A methionine, set in a loop between a glycine and a proline, marks the site explored here on a cyclase from Caulobacteraceae. The binder is an 87-residue minibinder with two helices joined by a loop.

Target sequence: MAKVKGNTPVYELVSEIDVKAPVATVRAILTDFASYPKWTGTARVTEEPDDRTRITYAIQVIFKDGPEKSWVFPGRLTANHPPSGLAWQLGMPGLLVIEMQYRFARANGATRVCHVVKFRGLLPAVMKSRLKRIFQPVMDRTLSDLAVRARQPSRPLRSSPRGRPEKR

Starting binder: MSFFDDEEKFRRKYREFQRLYQELKRRLRKLRRPPGSDDDDDFDDLFDDLLEAVMDFFQRFARFQREMREQRRRREEEERRRRRRRR

Here is the predicted structure of the unmutated complex.
């Protein structure tokens, strides 16, 4: 174990929800970045066409009852496969790094979704309450929107393949 | 035109951001109120301005990186064309 001490303390926010849908369904919604506008106003994610590990992540935030602002972060997708869930890292080392994670657990025909956002860098050390005030509502709304989306019946298309074979 | 000019522009922007960052750090240390206070109530506008400046920097940095990648690709394509013609 290296004597690495350099990490400023991690400031962490957590939001959780139970979603009445299988893990695969919930994960498919979160990974279909192009469809985000159909179910949430809190985030937009765009993959770079030539480098799928690079993303642009836009978050809608509110300051002090002012109008919504869109904050756009450069980032990288760091995990996108079961069982690790989903994770991406936004921002720039030293100043502000935001690690966003979704974790999934099965619970009796539903999915417990845990959304964790970790902040590192010099700015989080001096503005923890501000970051919570800005990001916690966004996280909570994103999960609420996810739960609503996951309960909506998809428009039935031809069974294209795959997630759901027809029963019987 | 040249990649050297673009690289110099990038370094200048990065140094400008580092200077602003050090200035803010210095101000926060000089404006320290009671230790351990959350500070958000007393510094809301300052923190908002800083956060917006950081977001502007991230957007500019991402755009600059994209431009550099595009110029690198064009240069590599030109070198391949030259080599094929010399053949």
């Amino acid at each position: 174990m290296a004597k690495v001490k350099g990490n400023t303390p991690v400031y962490e926010l957590v939001s959780e929800i139970d979603v009445k849908a299988p893990v695969a369904t919930v994960r498919a919604i979160l990974t279909d970045f192009a469809s985000y506008p159909k179910w949430t106003g809190t985030a937009r994610v765009t993959e770079e066409p030539d480098d799928r590990t690079r993303i642009t992540y836009a978050i809608q935030v509110i300051f002090k009852d002012g109008p919504e602002k869109s904050w756009v972060f450069p980032g990288r997708l760091t995990a996108n496969h079961p069982p690790s869930g989903l994770a991406w890292q936004l921002g720039m080392p030293g100043l502000l790094v935001i690690e966003m994670q979704y974790r999934f657990a099965r619970a009796n025909g539903a999915t417990r979704v845990c959304h964790v956002v970790k902040f590192r860098g010099l700015l989080p050390a001096v503005m923890k309450s501000r970051l919570k005030r800005i990001f916690q509502p966004v996280m909570d709304r994103t999960l609420s929107d996810l739960a609503v989306r996951a309960r909506q019946p998809s428009r039935p298309l031809r069974s294209s393949p795959r997630g759901r074979p027809e029963k019987r | 035109m040249s990649f050297f000019d673009d690289e110099e522009k990038f370094r200048r922007k990065y140094r400008e951001f580092q200077r602003l960052y050090q200035e803010l750090k210095r101000r926060l240390r000089k404006l320290r109120r009671p230790p351990g206070s959350d500070d958000d109530d007393d510094f809301d506008d300052l923190f908002d301005d800083l956060l917006e400046a950081v977001m502007d920097f991230f957007q500019r940095f991402a755009r600059f990186q994209r431009e550099m990648r595009e110029q690198r690709r064009r240069r590599e394509e030109e070198e391949r064309r030259r080599r094929r013609r010399r053949r």

All structures and outcomes here come from computational predictions of the interface, not from measurements. Each variant changes the binder and is compared with the working design, the best one so far. At first that is the starting binder, which has no reliable predicted placement on the target.

## Variant 1: positions 21, 51 and 65

What happens when Tyr21Leu/Leu51Tyr/Gln65Asp alters both helices?

Result: A predicted loss. The first helix gives up an aromatic ring, while the second gains a ring and a negative charge. Neither design has a dependable pose, so contacts cannot show which change matters.

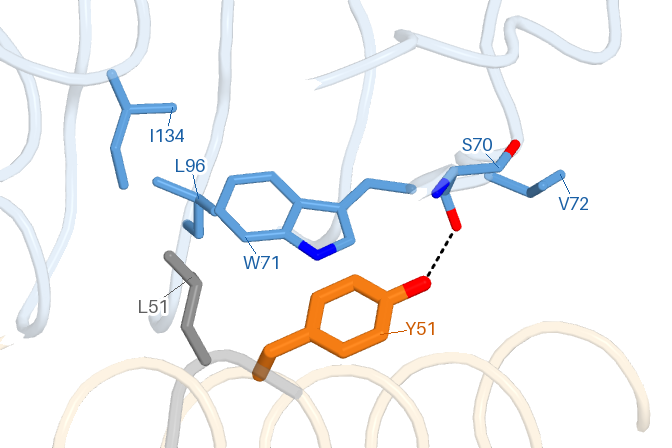
Leu51Tyr, with the old side chain in gray, the new one in orange, and target Ser70, Trp71, Val72, Leu96 and Ile134 in blue. Dashes in these pictures mark polar contacts in a single prediction; a bond that most other predictions lack is treated as absent in the text.

## Variant 2: positions 21, 51 and 58

How does the binder fare with Tyr21Phe/Leu51Trp/Phe58Glu?

Result: The combination is predicted to be harmful, and its placement stays uncertain. Enlarging a leucine and turning a phenylalanine into an acid could spoil a hydrophobic face of the second helix, but that is an inference from chemistry alone.

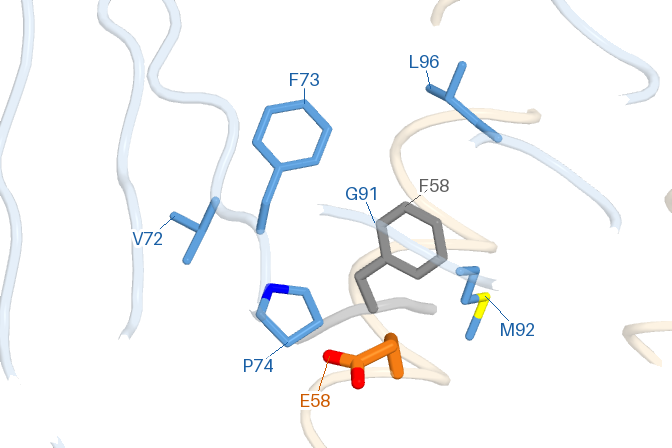
Phe58Glu with target Val72, Phe73, Pro74, Gly91, Met92 and Leu96.

## Variant 3: tyrosine at 25

Does Lys25Tyr, in the first helix, make a difference?

Result: It is predicted to be neutral. Trading a flexible, positive side chain for an aromatic one yields no trustworthy pose, and the working design keeps its lysine.

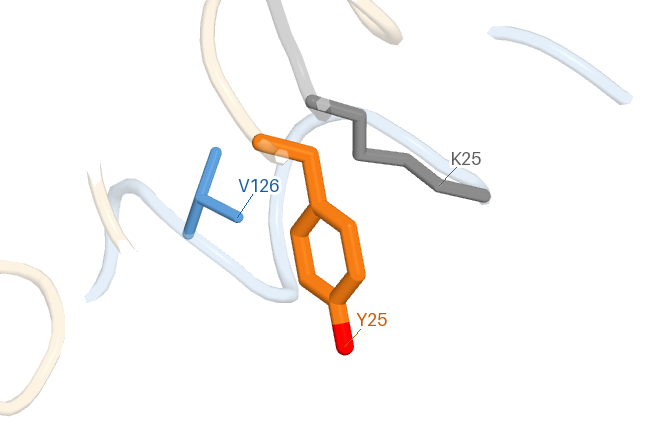
Lys25Tyr with target Val126, the old binder overlaid on the new pose.

## Variant 4: asparagine at 38

What does Asp38Asn do in the binder's loop?

Result: Essentially no change is predicted. Asparagine preserves the shape of aspartate without its charge, but the binder still finds no clear position, and the change is dropped.

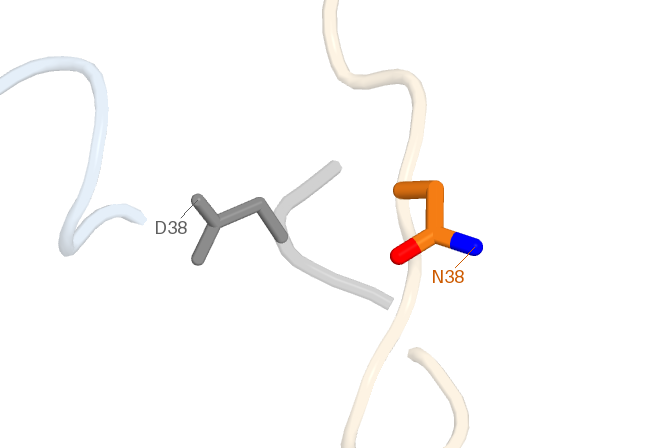
Asp38Asn, with the old binder overlaid on the new pose and no target residue near enough to draw.

## Variant 5: histidine at 38

And what of Asp38His at the same position?

Result: It is predicted to be harmless, without earning a place in the working design. The pose remains unresolved. Two neutral outcomes suggest that this one negative charge is not what holds the starting binder back.

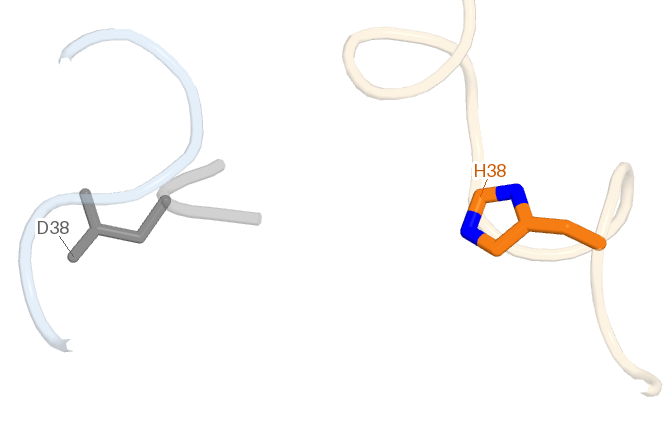
Asp38His, with the old binder superimposed on the new pose and no target residue within drawing range.

## Variant 6: histidine at 57

How does the second helix respond to Phe57His?

Result: Neither a gain nor a loss is predicted. The new ring is smaller and more polar, but there are no reliable contacts to compare. The binder retains Phe57.

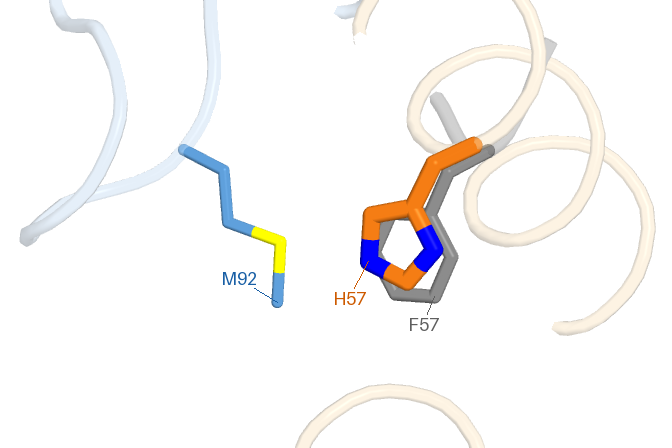
Phe57His with target Met92.

## Variant 7: positions 44, 57 and 69

What comes of Asp44Trp/Phe57Tyr/Arg69Asp, spread along the second helix?

Result: Together they bring a predicted loss. An acid becomes a bulky aromatic, a ring acquires a hydroxyl, and a positive charge turns negative. Without a credible pose, the cause stays open.

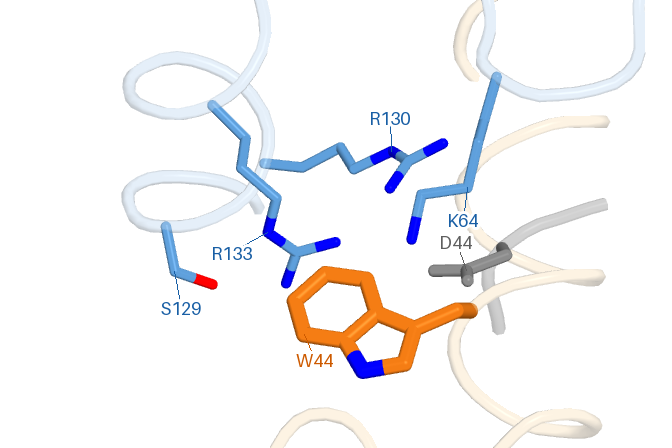
Asp44Trp with target Lys64, Ser129, Arg130 and Arg133.

## Variant 8: phenylalanine at 25

Where does Lys25Phe leave the design?

Result: About level, by prediction. Whereas the lysine has no dependable placement, binder Phe25 rests against Leu122 in a target helix. The two hydrophobic side chains suit each other, yet the contact brings no overall advantage, and Lys25 stays.

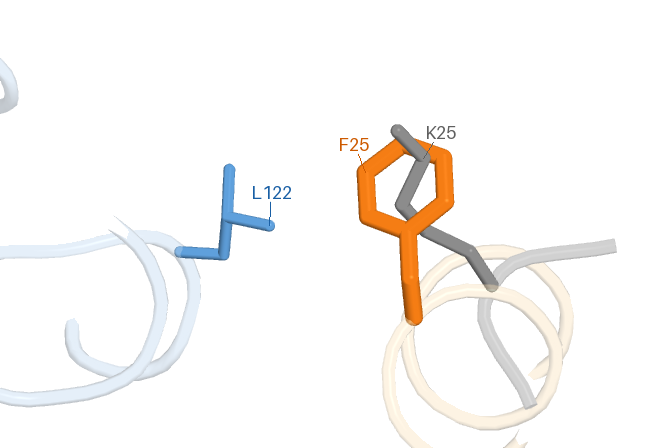
Lys25Phe with target Leu122, the old binder overlaid on the new pose.

## Variant 9: positions 40, 45 and 52

Does it matter if Asp40Asn/Asp45Met/Glu52Gln removes three acids?

Result: The set is predicted to be harmless but no help. Taking one negative charge from the loop and two from the second helix leaves the pose undetermined, and the working design stands.

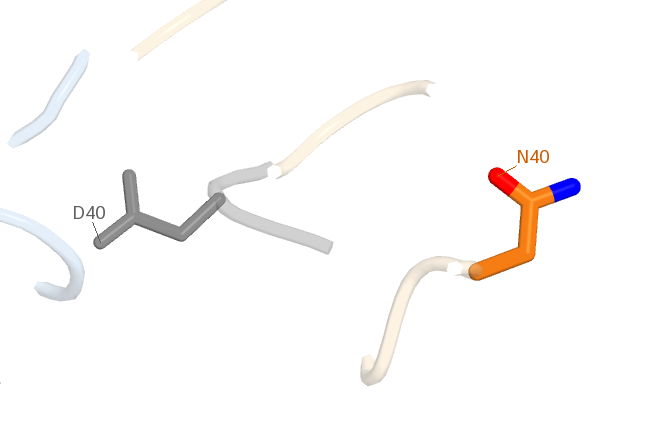
Asp40Asn, with the old binder laid over the new pose and no target residue close enough to show.

## Variant 10: tyrosine at 51

What does Leu51Tyr do by itself?

Result: It is predicted to be harmful, with no firm pose to explain why. All three variants with a large aromatic at this second-helix position fare worse, suggesting that leucine's smaller shape fits better. This change may therefore account for some of the loss in variant 1.

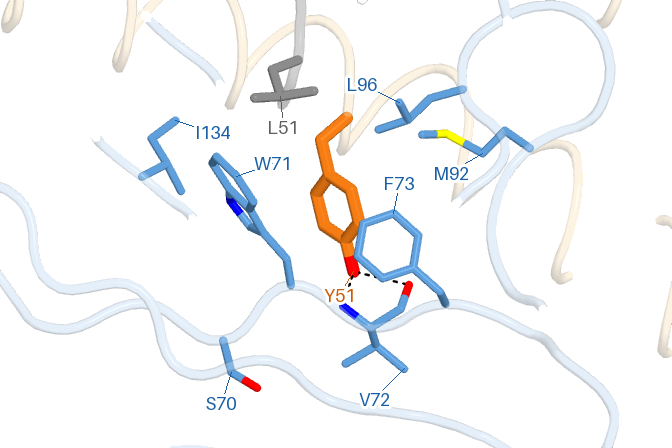
Leu51Tyr with target residues including Trp71, Phe73, Met92, Leu96 and Ile134.

## Variant 11: tyrosine at 69

What follows from Arg69Tyr, farther along the second helix?

Result: A large predicted gain, and the change enters the working design. The binder now has a defined pose, in which its Tyr69 lies against Arg54 of a target strand and hydrogen-bonds to it. A binder arginine here would plausibly repel that target arginine, whereas tyrosine offers it a flat ring and a polar hydroxyl.

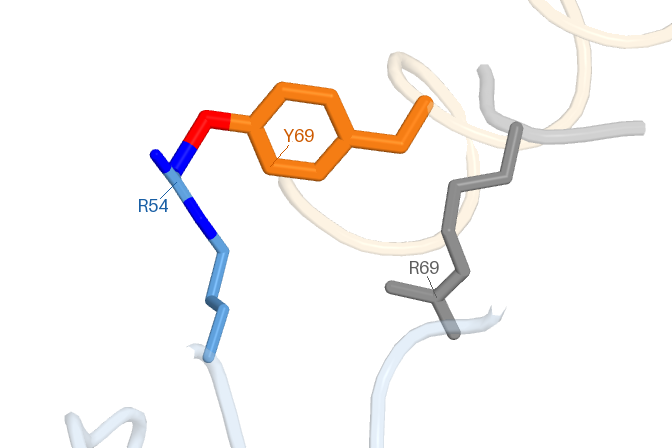
Arg69Tyr with target Arg54, the old binder superimposed on the new pose.

## Variant 12: tyrosine at 58

What is the effect of adding a hydroxyl with Phe58Tyr?

Result: The change is predicted to be very harmful and is discarded. Phe58, on the binder's second helix, nestles among target Phe73, Pro74, Gly91, Met92, Leu95 and Leu96. Tyrosine adds hydrogen bonds to the target backbone at Met92 and Leu96 but loses touch with Pro74 and Leu95. Binder Tyr69 also parts from target Arg54. Making room for a hydroxyl in this hydrophobic patch probably shifts the helix, at a cost the new bonds cannot repay.

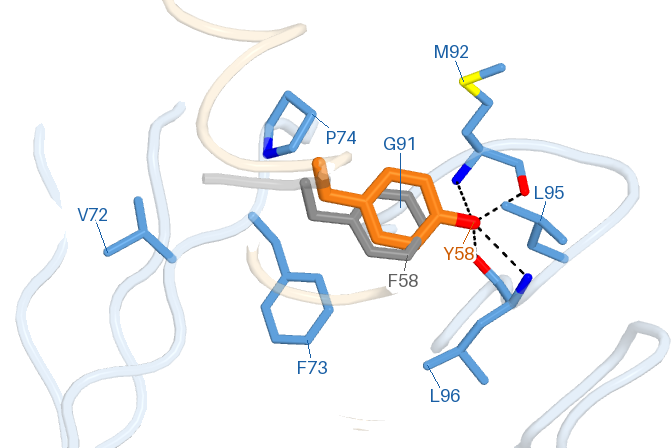
Phe58Tyr with target residues including Phe73, Pro74, Met92, Leu95 and Leu96.

## Variant 13: glutamate at 48

How does Asp48Glu, one acid for another in the second helix, turn out?

Result: The predicted loss is large, so the binder keeps Asp48. The aspartate forms a salt bridge with target Arg130 and leans on target Phe63 and Lys64, while glutamate retains only Phe63. Binder Leu50 also loses target Met127, and binder Tyr69 loses target Arg54. Since the charge is the same, the extra carbon likely puts the acid in the wrong place.

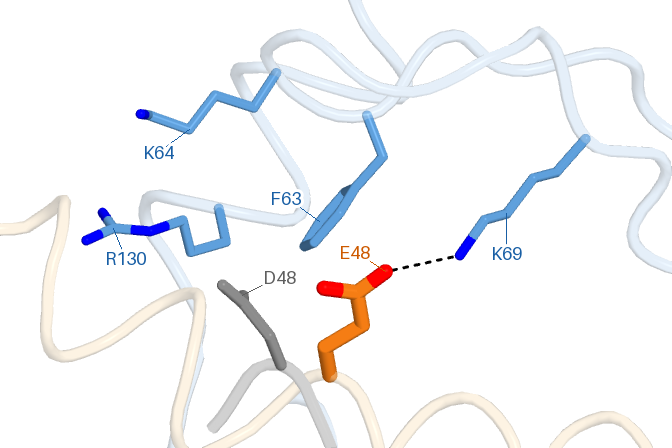
Asp48Glu with target Phe63, Lys64, Lys69 and Arg130.

## Variant 14: positions 18, 21 and 59

What does Gln18Met/Tyr21His/Gln59Gly do across the two helices?

Result: It is predicted to be helpful, and all three changes are carried forward. Binder Gln18 has no consistent partner, but Met18 meets Met92, the target's loop methionine. Binder His21 preserves the tyrosine's packing against target Met92 and Leu95 and its hydrogen bond to the backbone of target Pro93.

On the second helix, Gly59 gives up packing against target Val72 but keeps the hydrogen bond between their backbones. Binder Lys25 also gains contact with target Gly94. Fuller coverage of the target loop may explain the gain, though no single change can be credited.

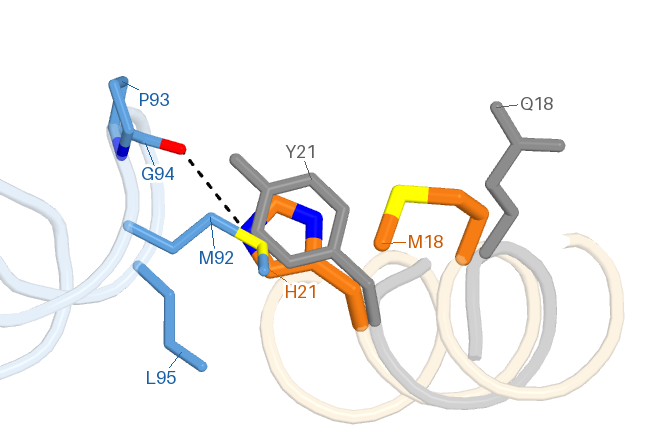
Tyr21His and Gln18Met with target Met92, Pro93, Gly94 and Leu95.

## Variant 15: alanine at 50

What happens when Leu50Ala shortens a side chain on the second helix?

Result: It is predicted to be harmless, though it is not adopted. Leucine presses against target Met127, which alanine only grazes, so that contact appears dispensable. Meanwhile, the salt bridge to target Glu48 passes from binder Arg73 to binder Arg66.

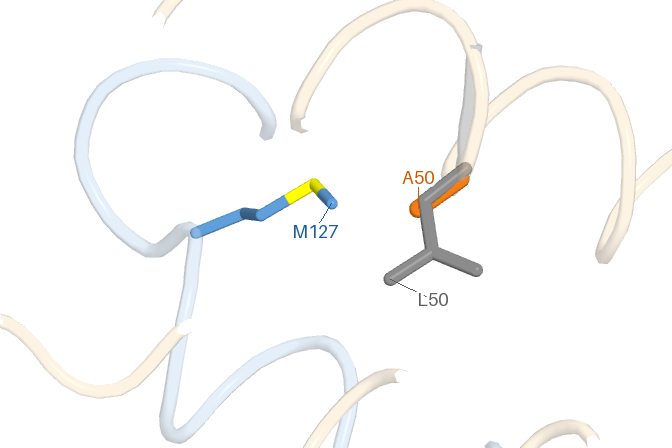
Leu50Ala with target Met127.

## Variant 16: phenylalanine at 24

How does the first helix take Leu24Phe?

Result: A large loss is predicted, and Leu24 remains. The leucine sits against target Leu95, whereas phenylalanine meets target Val126 instead. Far away, binder Tyr69 stops packing against target Arg54, and binder Arg73 loses its salt bridge to target Glu48 and its packing against target Asp50. The bulkier ring seems to displace the binder as a whole.

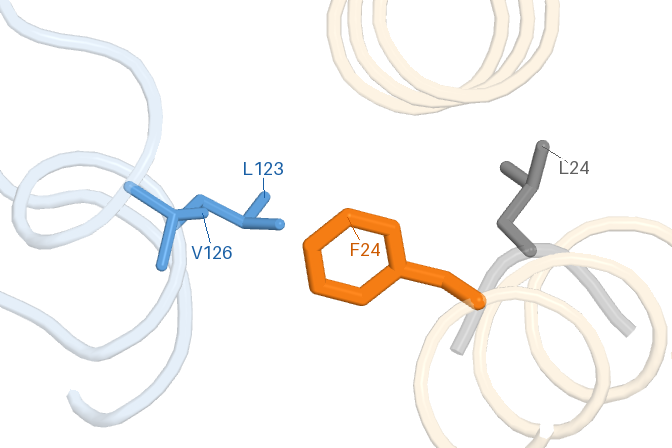
Leu24Phe with target Leu123 and Val126, the old binder overlaid on the new pose.

## Variant 17: positions 21, 31 and 66

What do the aromatic changes His21Phe/Leu31Tyr/Arg66Tyr produce?

Result: A predicted loss, so none is kept. Binder Phe21 still touches target Met92 and Leu95, but its ring cannot hydrogen-bond to the Pro93 backbone. Binder Tyr31, like the leucine, only brushes target Val126. Binder Tyr66 finds no steady partner, where arginine lightly touches target Thr46, Glu48 and Thr56.

Binder Lys25 and Tyr69 also lose their packing against target Gly94 and Arg54, respectively, and binder Arg73 loses its salt bridge to target Glu48. The missing hydrogen bond may contribute, but its effect is not isolated.

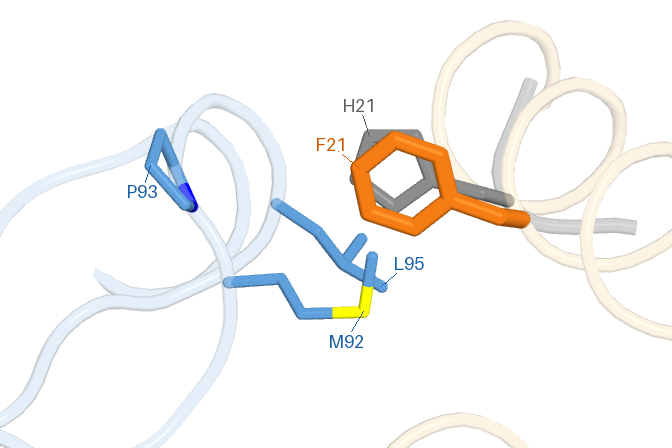
His21Phe with target Met92, Pro93 and Leu95.

## The resulting design

Variant 14 is the best overall. It carries Gln18Met/Tyr21His/Gln59Gly/Arg69Tyr, with a confidently modelled interface and a large predicted gain over the start.

Final binder: MSFFDDEEKFRRKYREFMRLHQELKRRLRKLRRPPGSDDDDDFDDLFDDLLEAVMDFFGRFARFQREMYEQRRRREEEERRRRRRRR

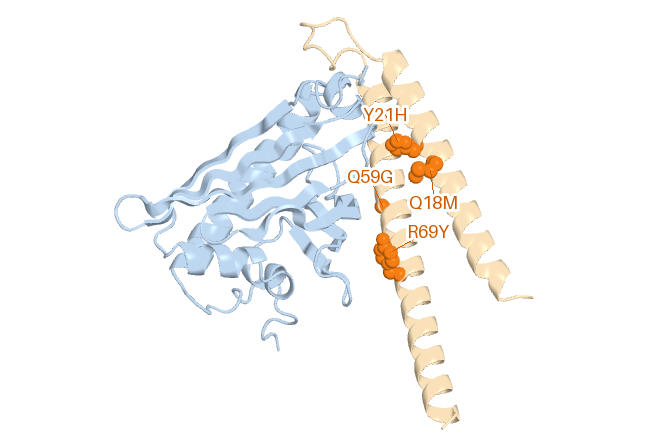
The whole final complex, with the target in pale blue, the binder in pale orange and the side chains that differ from the start as orange spheres.

## What does this target want from a binder?

The predictions favor a closely fitted hydrophobic center. Binder Met18, His21, Phe57, Phe58 and Phe61 gather around target Met92, with a ring at position 21 that can also hydrogen-bond to the target backbone. Binder Leu24 and Val54 cover target Leu95, while binder Leu28, Phe47 and Leu51 extend the packing over target Leu122, Leu123, Val126 and Met127.

Around that center, they favor complementary polar partners. Tyrosine at binder position 69, facing target Arg54, is the only change that gives a predicted gain alone. Binder Asp44 and Asp48 pair with target Arg130, binder Asp41 with target Arg133, and binder Glu52 with target Lys69. Binder Arg72 and Arg73 meet the target's acidic patch at Glu48 and Asp50. Several of these roles rest on the modelled structure alone.

The predictions disfavor extra bulk at key binder positions: phenylalanine for leucine at 24, glutamate for aspartate at 48, tyrosine for phenylalanine at 58 and, at least in the starting binder, a large aromatic at 51. They favor keeping these side chains at their original size, since even a small addition can cost contacts at the far end of the interface.